A proline sits at the heart of this site on ATP23, a mitochondrial inner membrane protease of Saccharomyces cerevisiae. Four hydrophobic side chains from a 70-residue minibinder gather around its ring.

Target sequence: MNSSGDNAGFEWWRRTMQYKTGIGLTPEEKTRYEDDSKARELKKECLKCYEYRDWMLKYSPTVRFMVQAITKLNKGSDSKFDDSKIICDYCPDWKGGGFHPELGILLCQNRLRDKWHLEDTLSHELIHYFDDLKWQIDWLNLKHHACSEIRASSLSGECRFWEEFKRRGFRTGFHVARGHQDCVRRRAIISVSGNPNCQSKEHAAKIVDEVWDSCFADTRPFDEIYR

Starting binder sequence: MLPRMNLDEMLEYLESRDDLTIEELDEIYEQLRDLVGEIAEAGDFDFDAELIFSVLAKIIRQRARVLEKQ

Predicted structure:
Amino acid sequence: MNSSGDNAGFEWWRRTMQYKTGIGLTPEEKTRYEDDSKARELKKECLKCYEYRDWMLKYSPTVRFMVQAITKLNKGSDSKFDDSKIICDYCPDWKGGGFHPELGILLCQNRLRDKWHLEDTLSHELIHYFDDLKWQIDWLNLKHHACSEIRASSLSGECRFWEEFKRRGFRTGFHVARGHQDCVRRRAIISVSGNPNCQSKEHAAKIVDEVWDSCFADTRPFDEIYR
Amino acid sequence: MLPRMNLDEMLEYLESRDDLTIEELDEIYEQLRDLVGEIAEAGDFDFDAELIFSVLAKIIRQRARVLEKQ
Repeated sequence: MNSSGDNAGFEWWRRTMQYKTGIGLTPEEKTRYEDDSKARELKKECLKCYEYRDWMLKYSPTVRFMVQAITKLNKGSDSKFDDSKIICDYCPDWKGGGFHPELGILLCQNRLRDKWHLEDTLSHELIHYFDDLKWQIDWLNLKHHACSEIRASSLSGECRFWEEFKRRGFRTGFHVARGHQDCVRRRAIISVSGNPNCQSKEHAAKIVDEVWDSCFADTRPFDEIYR
Repeated sequence: MLPRMNLDEMLEYLESRDDLTIEELDEIYEQLRDLVGEIAEAGDFDFDAELIFSVLAKIIRQRARVLEKQ
């Protein structure tokens, strides 16, 4: 792309003013500025995503708890969990992140609203990581996929009270527990619907409902108190 | 709204009660997040992870029990 001199403080300000006014700007310079501006934004998003990731690994109760649980399952394994398993990148999709058994955890730097949204997203993916290690999940099996999605959506912060309460309030007869369950179910159906073996949204809903009672009640590893 | 609590107060509150609602449990979780943020800003890297984990696990388990009754 461009050299650091072209994008350094004052020179970048000068180029920005030239772009906004249009004065003395060729079509080629306009295009180059637009490309450089996009690249600068992507770089800023990437740096912020890794800054938040590192903060979560150091300070987040949920993230640290899940990493400790994963590390415990890896006892005696040649493969250790470390921060290289968590990558920030640009995602064209609307999803905030992903988990792949061989590639690890993806945080979608352009889809994360703030530090706490990253915490919830990372916690969600760490639960998938834990489930994959603990049960050797077959991610093409709809029941396996659904169960891990129910657990990840429920045990992360993604379906907590504050999102529903801010939106609806107490005046509508809002039921906090039902709001949580509806959120988890909705998210699980969406996720399972994307599975190659899933025939339809209705098929995903049936699978989610079939495994619901056992998977929604399963709070591992949070039910394991270290003594 | 619950009063602002420190870690020891959170643990004691969670241990002494079996009737907390989802609203209250999520509120304690938010306080836990806020408290951790304050510790991080203060640069206190020697905070007690085991106490924090105990509070978190109790929140999650109590929350799960309340949700199962629904």

Every structure and outcome here comes from computation, and nothing has been measured at the bench.

The binder presents its second and third helices. Its Leu32, Val36, Ile52 and Leu56 surround that target proline, Pro61, while its Arg33 pairs with target Glu119 and Asp120. Each trial modifies the current lead, meaning the best design so far.

## Trial 1: Asp26Val + Leu32Ile + Arg61Leu + Glu68Val

There is reason to expect that these mutations make binding much weaker. Binder Asp26 and Arg61 originally hydrogen-bond to the backbone of target Phe161 and Phe222, which hydrocarbon side chains cannot do. That may explain the loss, but the variant has no reliable placement to inspect. The starting design remains the current lead.

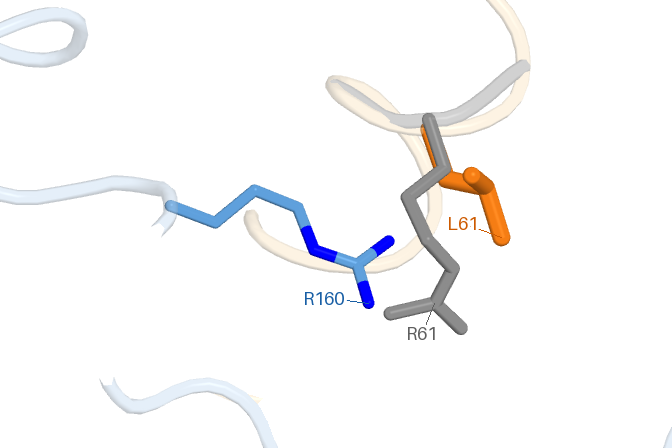
Arg61Leu near target Arg160, with the old binder overlaid on the new pose, the old side chain gray, the new one orange and the target blue. Dashes in these pictures mark polar contacts in a single prediction; the description keeps to bonds found in a majority of the models.

## Trial 2: Tyr29Met + Phe53Leu

Introducing this pair is predicted to lower binding sharply. Methionine cannot reproduce the hydroxyl bond from binder Tyr29 to target Thr62, and leucine offers less surface than Phe53 to target Arg64, Phe65 and Gln68. The modelled complex is too uncertain to show which matters.

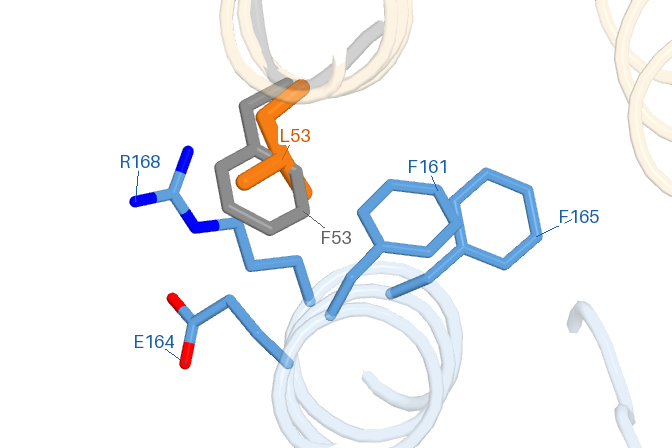
Phe53Leu near target Phe161, Glu164, Phe165 and Arg168, with the old binder overlaid on the new pose.

## Trial 3: Asp26Tyr + Tyr29Asn

If these mutations were made, binding would probably be severely compromised. Both original residues lie against target Arg160. Removing the acid and shortening its aromatic neighbour may spoil that fit, though no dependable arrangement emerges.

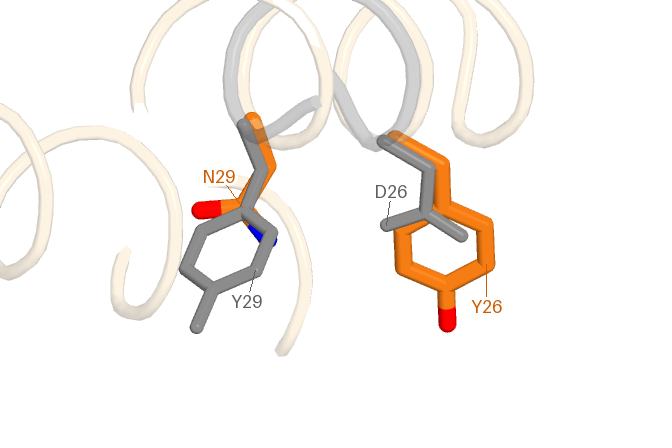
Asp26Tyr + Tyr29Asn, with the old binder overlaid on the new pose.

## Trial 4: Asp26Glu + Arg63Met

We can expect this pair to make binding far weaker. Glutamate keeps the charge but may overreach the backbone of target Phe161, while methionine forfeits the hydrogen bond from binder Arg63 to target His180. Both explanations are tentative because the variant cannot be placed reliably.

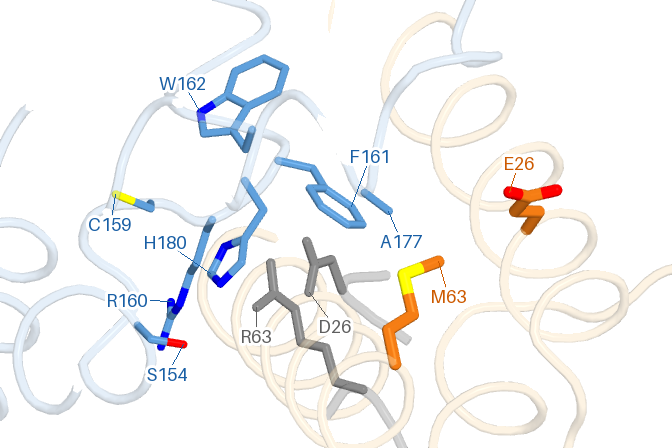
Asp26Glu + Arg63Met, with target Arg160, Phe161, Trp162 and His180.

## Trial 5: Ile60Tyr + Ala64Asn

Introducing these mutations is predicted to lower binding, with some doubt. Binder Ile60 rests on target Thr219 and Phe222. Tyrosine keeps the latter contact and adds hydrogen bonds to target Arg160 and the Leu155 backbone, while Asn64 settles against target Thr219. However, binder Arg33 loses its salt bridge to target Asp120, so losses elsewhere may outweigh the local gains.

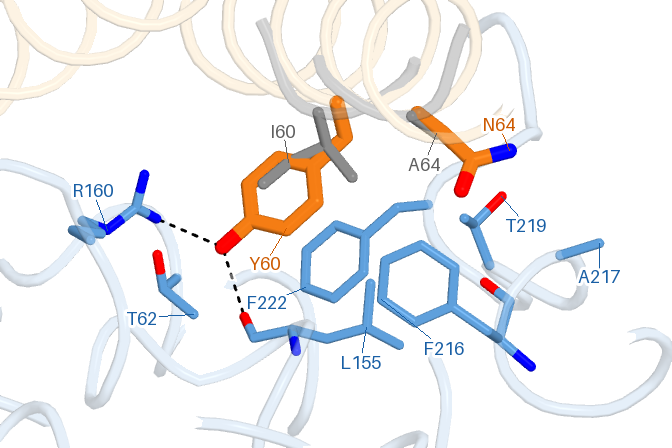
Ile60Tyr + Ala64Asn, with target Leu155, Arg160, Thr219 and Phe222.

## Trial 6: Tyr29Met + Phe45Glu

With this pair, binding would probably be greatly improved. In the binder's loop, position 45 trades aromatic contact with target Tyr59 for a salt bridge to target Lys58. Met29 stays against target Arg160 but gives up the bond to target Thr62. Both mutations enter the current lead, and the presence of Met29 here casts suspicion on Phe53Leu in trial 2.

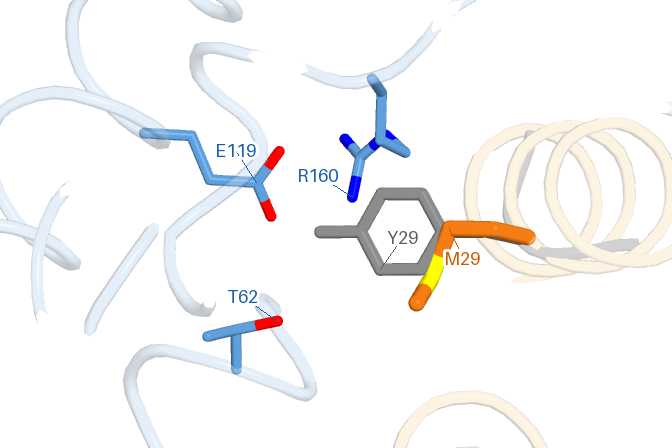
Tyr29Met, with target Thr62, Glu119 and Arg160.

## Trial 7: Glu30Trp + Leu67Tyr

There is reason to expect slightly stronger binding from these mutations. Trp30 only grazes target Glu164, but it removes an acid near target Glu163, perhaps easing repulsion. Tyr67 keeps leucine's neighbours, including target His180 and Phe216, and hydrogen-bonds to the backbone of target Ala177. Both are carried forward.

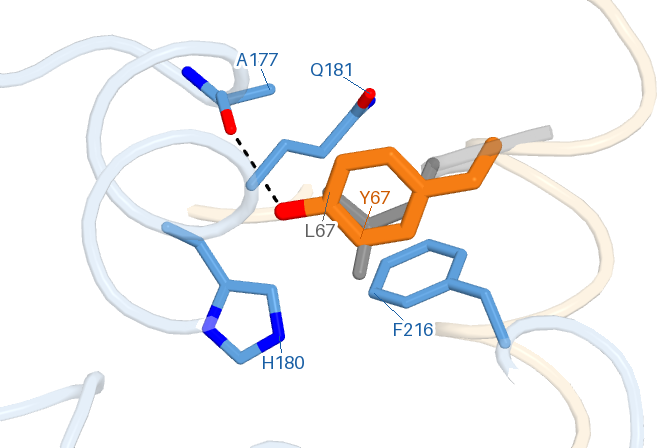
Leu67Tyr, with target Ala177, His180, Gln181 and Phe216.

## Trial 8: Trp30Glu + Ala64Gln

Introducing this pair is expected to lower binding. Locally it looks attractive: Glu30 pairs with target Arg160, and Gln64 reaches target Ala217 and Thr219 better than alanine does. The cost may lie in the binder's loop, where Glu45 loses its salt bridge and Phe47 leaves target Tyr59.

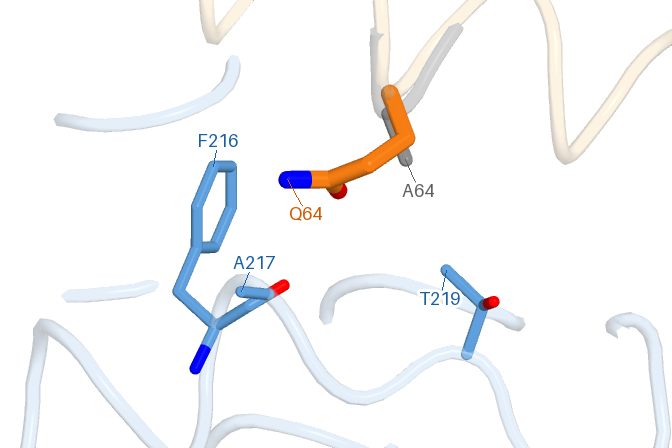
Ala64Gln, with target Phe216, Ala217 and Thr219.

## Trial 9: Glu27Tyr + Arg33Phe + Ile52Trp + Gln70Thr

If these mutations were made, binding would probably suffer badly. Phenylalanine cannot replace the salt bridges of binder Arg33, and Trp52 may crowd target Pro61. Binder Gln70 had bonded to target Gln181, while Glu27 had no consistent partner. Without a trustworthy modelled complex, the blame remains undivided.

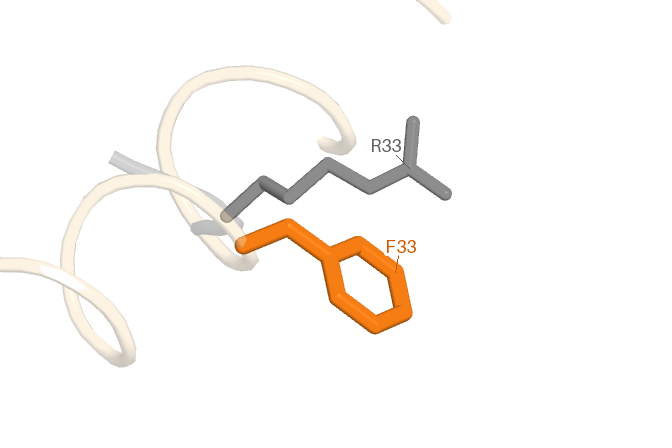
Arg33Phe, with the old binder overlaid on the new pose.

## Trial 10: Leu56Val + Arg61Ile

We can expect this pair to make binding neither stronger nor weaker. The shorter Val56 keeps target Pro61 but loses target Thr62, Phe65 and Phe222. Ile61 exchanges a hydrogen bond to the backbone of target Ile225 for contact with target Phe222 and Tyr226, possibly compensating. The current lead is unchanged.

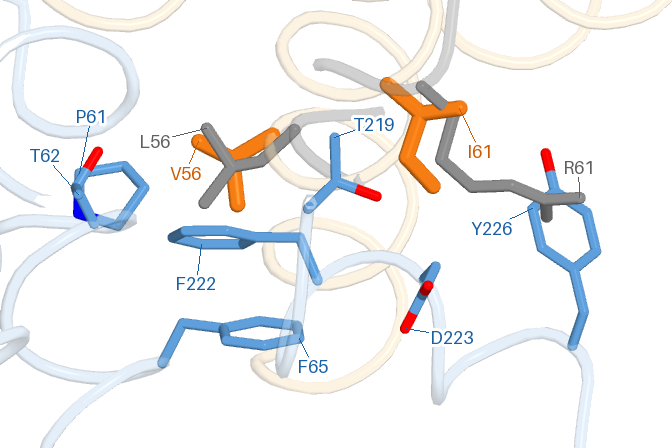
Leu56Val + Arg61Ile, with target Pro61, Phe65, Phe222, Asp223 and Tyr226.

## Trial 11: Val36Ile + Ile39Val

Introducing these mutations is predicted to leave binding intact. Ile36 retains target Tyr59 and Pro61 but loses target Trp55, and Val39 gives up only a marginal contact. These small hydrophobic exchanges appear tolerable, but neither is kept.

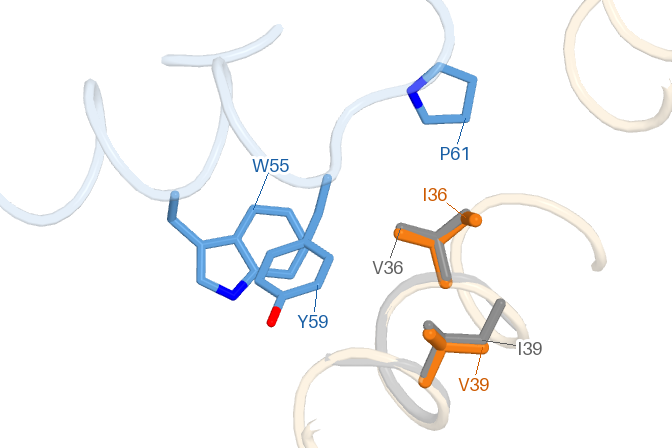
Val36Ile + Ile39Val, with target Trp55, Tyr59 and Pro61.

## Trial 12: Arg33Trp + Arg61Trp

With these substitutions, binding would probably be much poorer. Both binder arginines face target acids: Arg33 meets Glu119 and Asp120, and Arg61 lies against Asp223. Bulky neutral rings plausibly suit neither setting, and the variant finds no convincing position on the target.

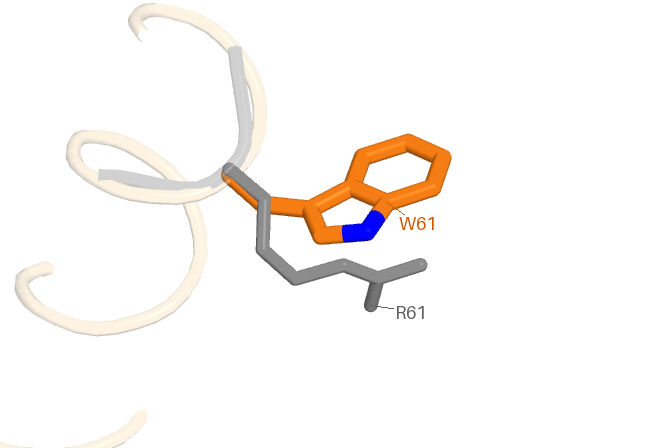
Arg61Trp, with the old binder overlaid on the new pose.

## Trial 13: Trp30Gly + Glu50Met + Phe53Gln + Leu56Ala

There is reason to expect little change in binding from this set. Gly30 has no steady partner, and Ala56 reaches only target Pro61. In possible compensation, Met50 gains contact with target Tyr226, and Gln53 hydrogen-bonds to target Arg64 and Gln68, which phenylalanine simply lay against. The current lead stays.

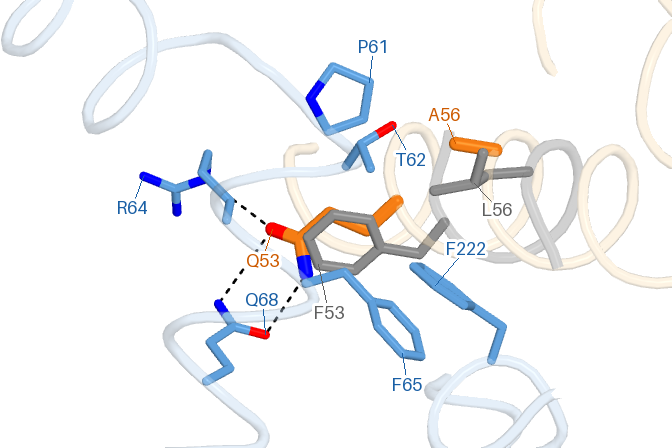
Phe53Gln + Leu56Ala, with target Pro61, Arg64, Phe65 and Gln68.

## Trial 14: Trp30Gly + Arg61Phe

Introducing this pair is predicted to lower binding drastically. No reliable complex results, but Gly30 is tolerated in trial 13, so suspicion falls on Phe61. A rigid ring may fit poorly beside target Asp223, where arginine and isoleucine are both accommodated.

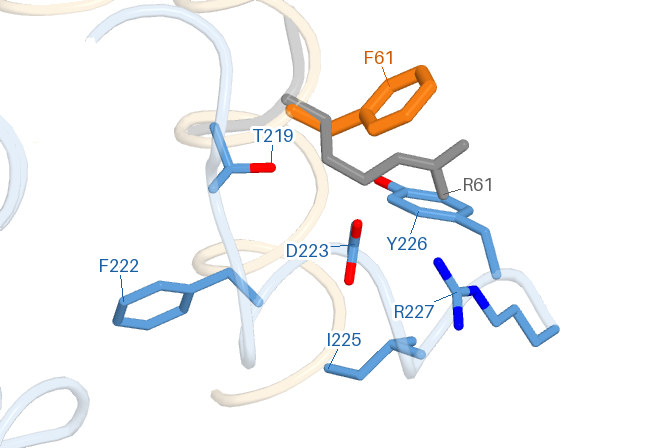
Arg61Phe, with target Phe222, Asp223, Ile225 and Tyr226.

## Trial 15: Trp30Gly + Phe47Glu + Ile52Ser + Tyr67Ile

If these mutations were made, binding would probably be about the same. Position 47 loses target Tyr59 and Arg64, and Gly30 again lacks a partner. Ser52 still touches target Pro61, and Ile67 covers the same patch as tyrosine, which may be enough. None is carried forward.

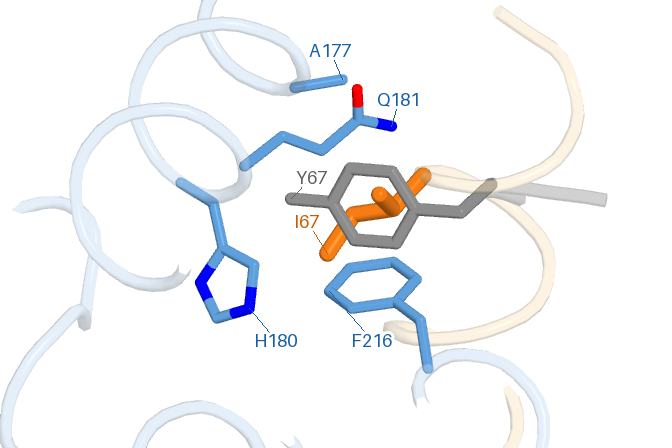
Tyr67Ile, with target Ala177, His180, Gln181 and Phe216.

## Trial 16: Met29Tyr + Tyr67Leu

We can expect these reversions to leave binding much as it is, so the current lead stands. Tyr29 meets target Arg160 as methionine does, and Leu67 retains target His180 and Phe216. This hints that the gains in trials 6 and 7 owe more to Phe45Glu and Glu30Trp, although neither is tested alone.

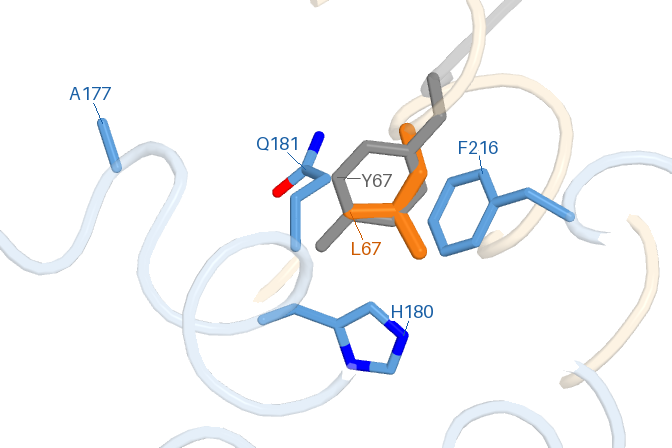
Tyr67Leu, with target Ala177, His180, Gln181 and Phe216.

## Trial 17: Ile22Val + Ala49Glu + Ala64Gln + Tyr67Leu

Introducing this set is predicted to raise binding. Two alanines that scarcely reach the target become longer, polar residues. Glu49 forms a salt bridge with target Arg64 and a hydrogen bond with target Gln68, while binder Gln64 bonds to the backbone of target Phe216. These gains plausibly outweigh the withdrawal of Val22 and Leu67 from target Ala177. Gln64 also appears in the setback of trial 8, so its value may depend on context. All four enter the current lead.

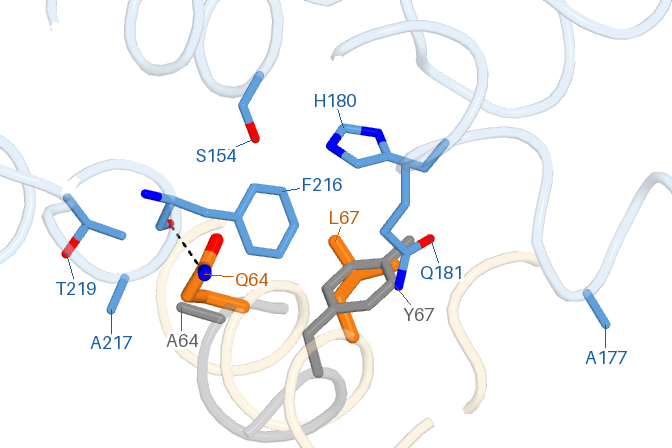
Ala64Gln + Tyr67Leu, with target His180, Gln181, Phe216 and Thr219.

## Trial 18: Glu49Gln + Arg63Gln

With this pair, binding would probably be essentially untouched. Gln49 loses the salt bridge but still hydrogen-bonds to target Arg64, suggesting that charge is dispensable there. Gln63 loses the bond to target His180, and the contacts do not explain why this costs so little. Neither is kept.

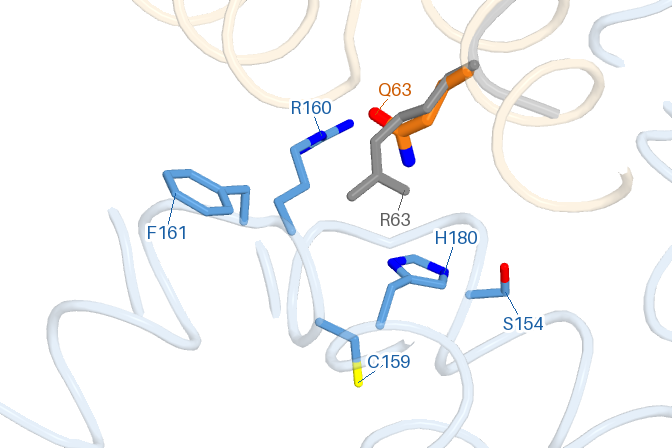
Arg63Gln, with target Ser154, Arg160 and His180.

## What the target wants

The best design overall comes from trial 17 and is predicted to bind far better than the start. It carries Ile22Val + Tyr29Met + Glu30Trp + Phe45Glu + Ala49Glu + Ala64Gln.

Final binder sequence: MLPRMNLDEMLEYLESRDDLTVEELDEIMWQLRDLVGEIAEAGDEDFDEELIFSVLAKIIRQRQRVLEKQ

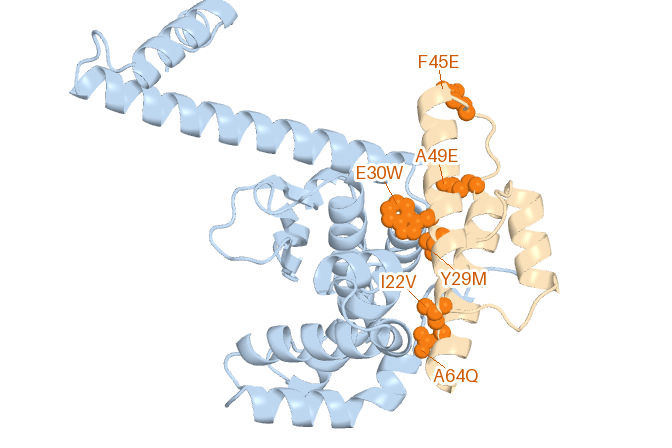
The final complex, with the target pale blue, the binder pale orange and side chains that differ from the start as orange spheres.

On the binder's second helix, the predictions favor keeping Arg33 against target Trp116, Glu119 and Asp120, and Asp26 at the backbone of target Phe161. Every variant replacing either fares far worse, although always with other mutations present. Aliphatic residues at binder positions 32 and 36 suit the area around target Pro61, and position 29 accepts methionine or tyrosine. Tryptophan appears preferable to glutamate at 30, and glutamate to phenylalanine at 45, even though the Glu45 salt bridge is absent from the final model.

On the third helix, the predictions favor polar side chains long enough to reach target Arg64 from binder position 49, and the target Phe216 backbone from position 64. Binder Ile60 covers target Phe222, while leucine, isoleucine or tyrosine serves at 67. Position 53 takes phenylalanine or, in one combination, glutamine, and positions 52 and 56 can tolerate smaller residues.

The changes to avoid, as far as these grouped predictions show, are replacing binder Asp26 or Arg33, putting an aromatic ring at 61, and possibly using leucine at 53 or tyrosine at 60.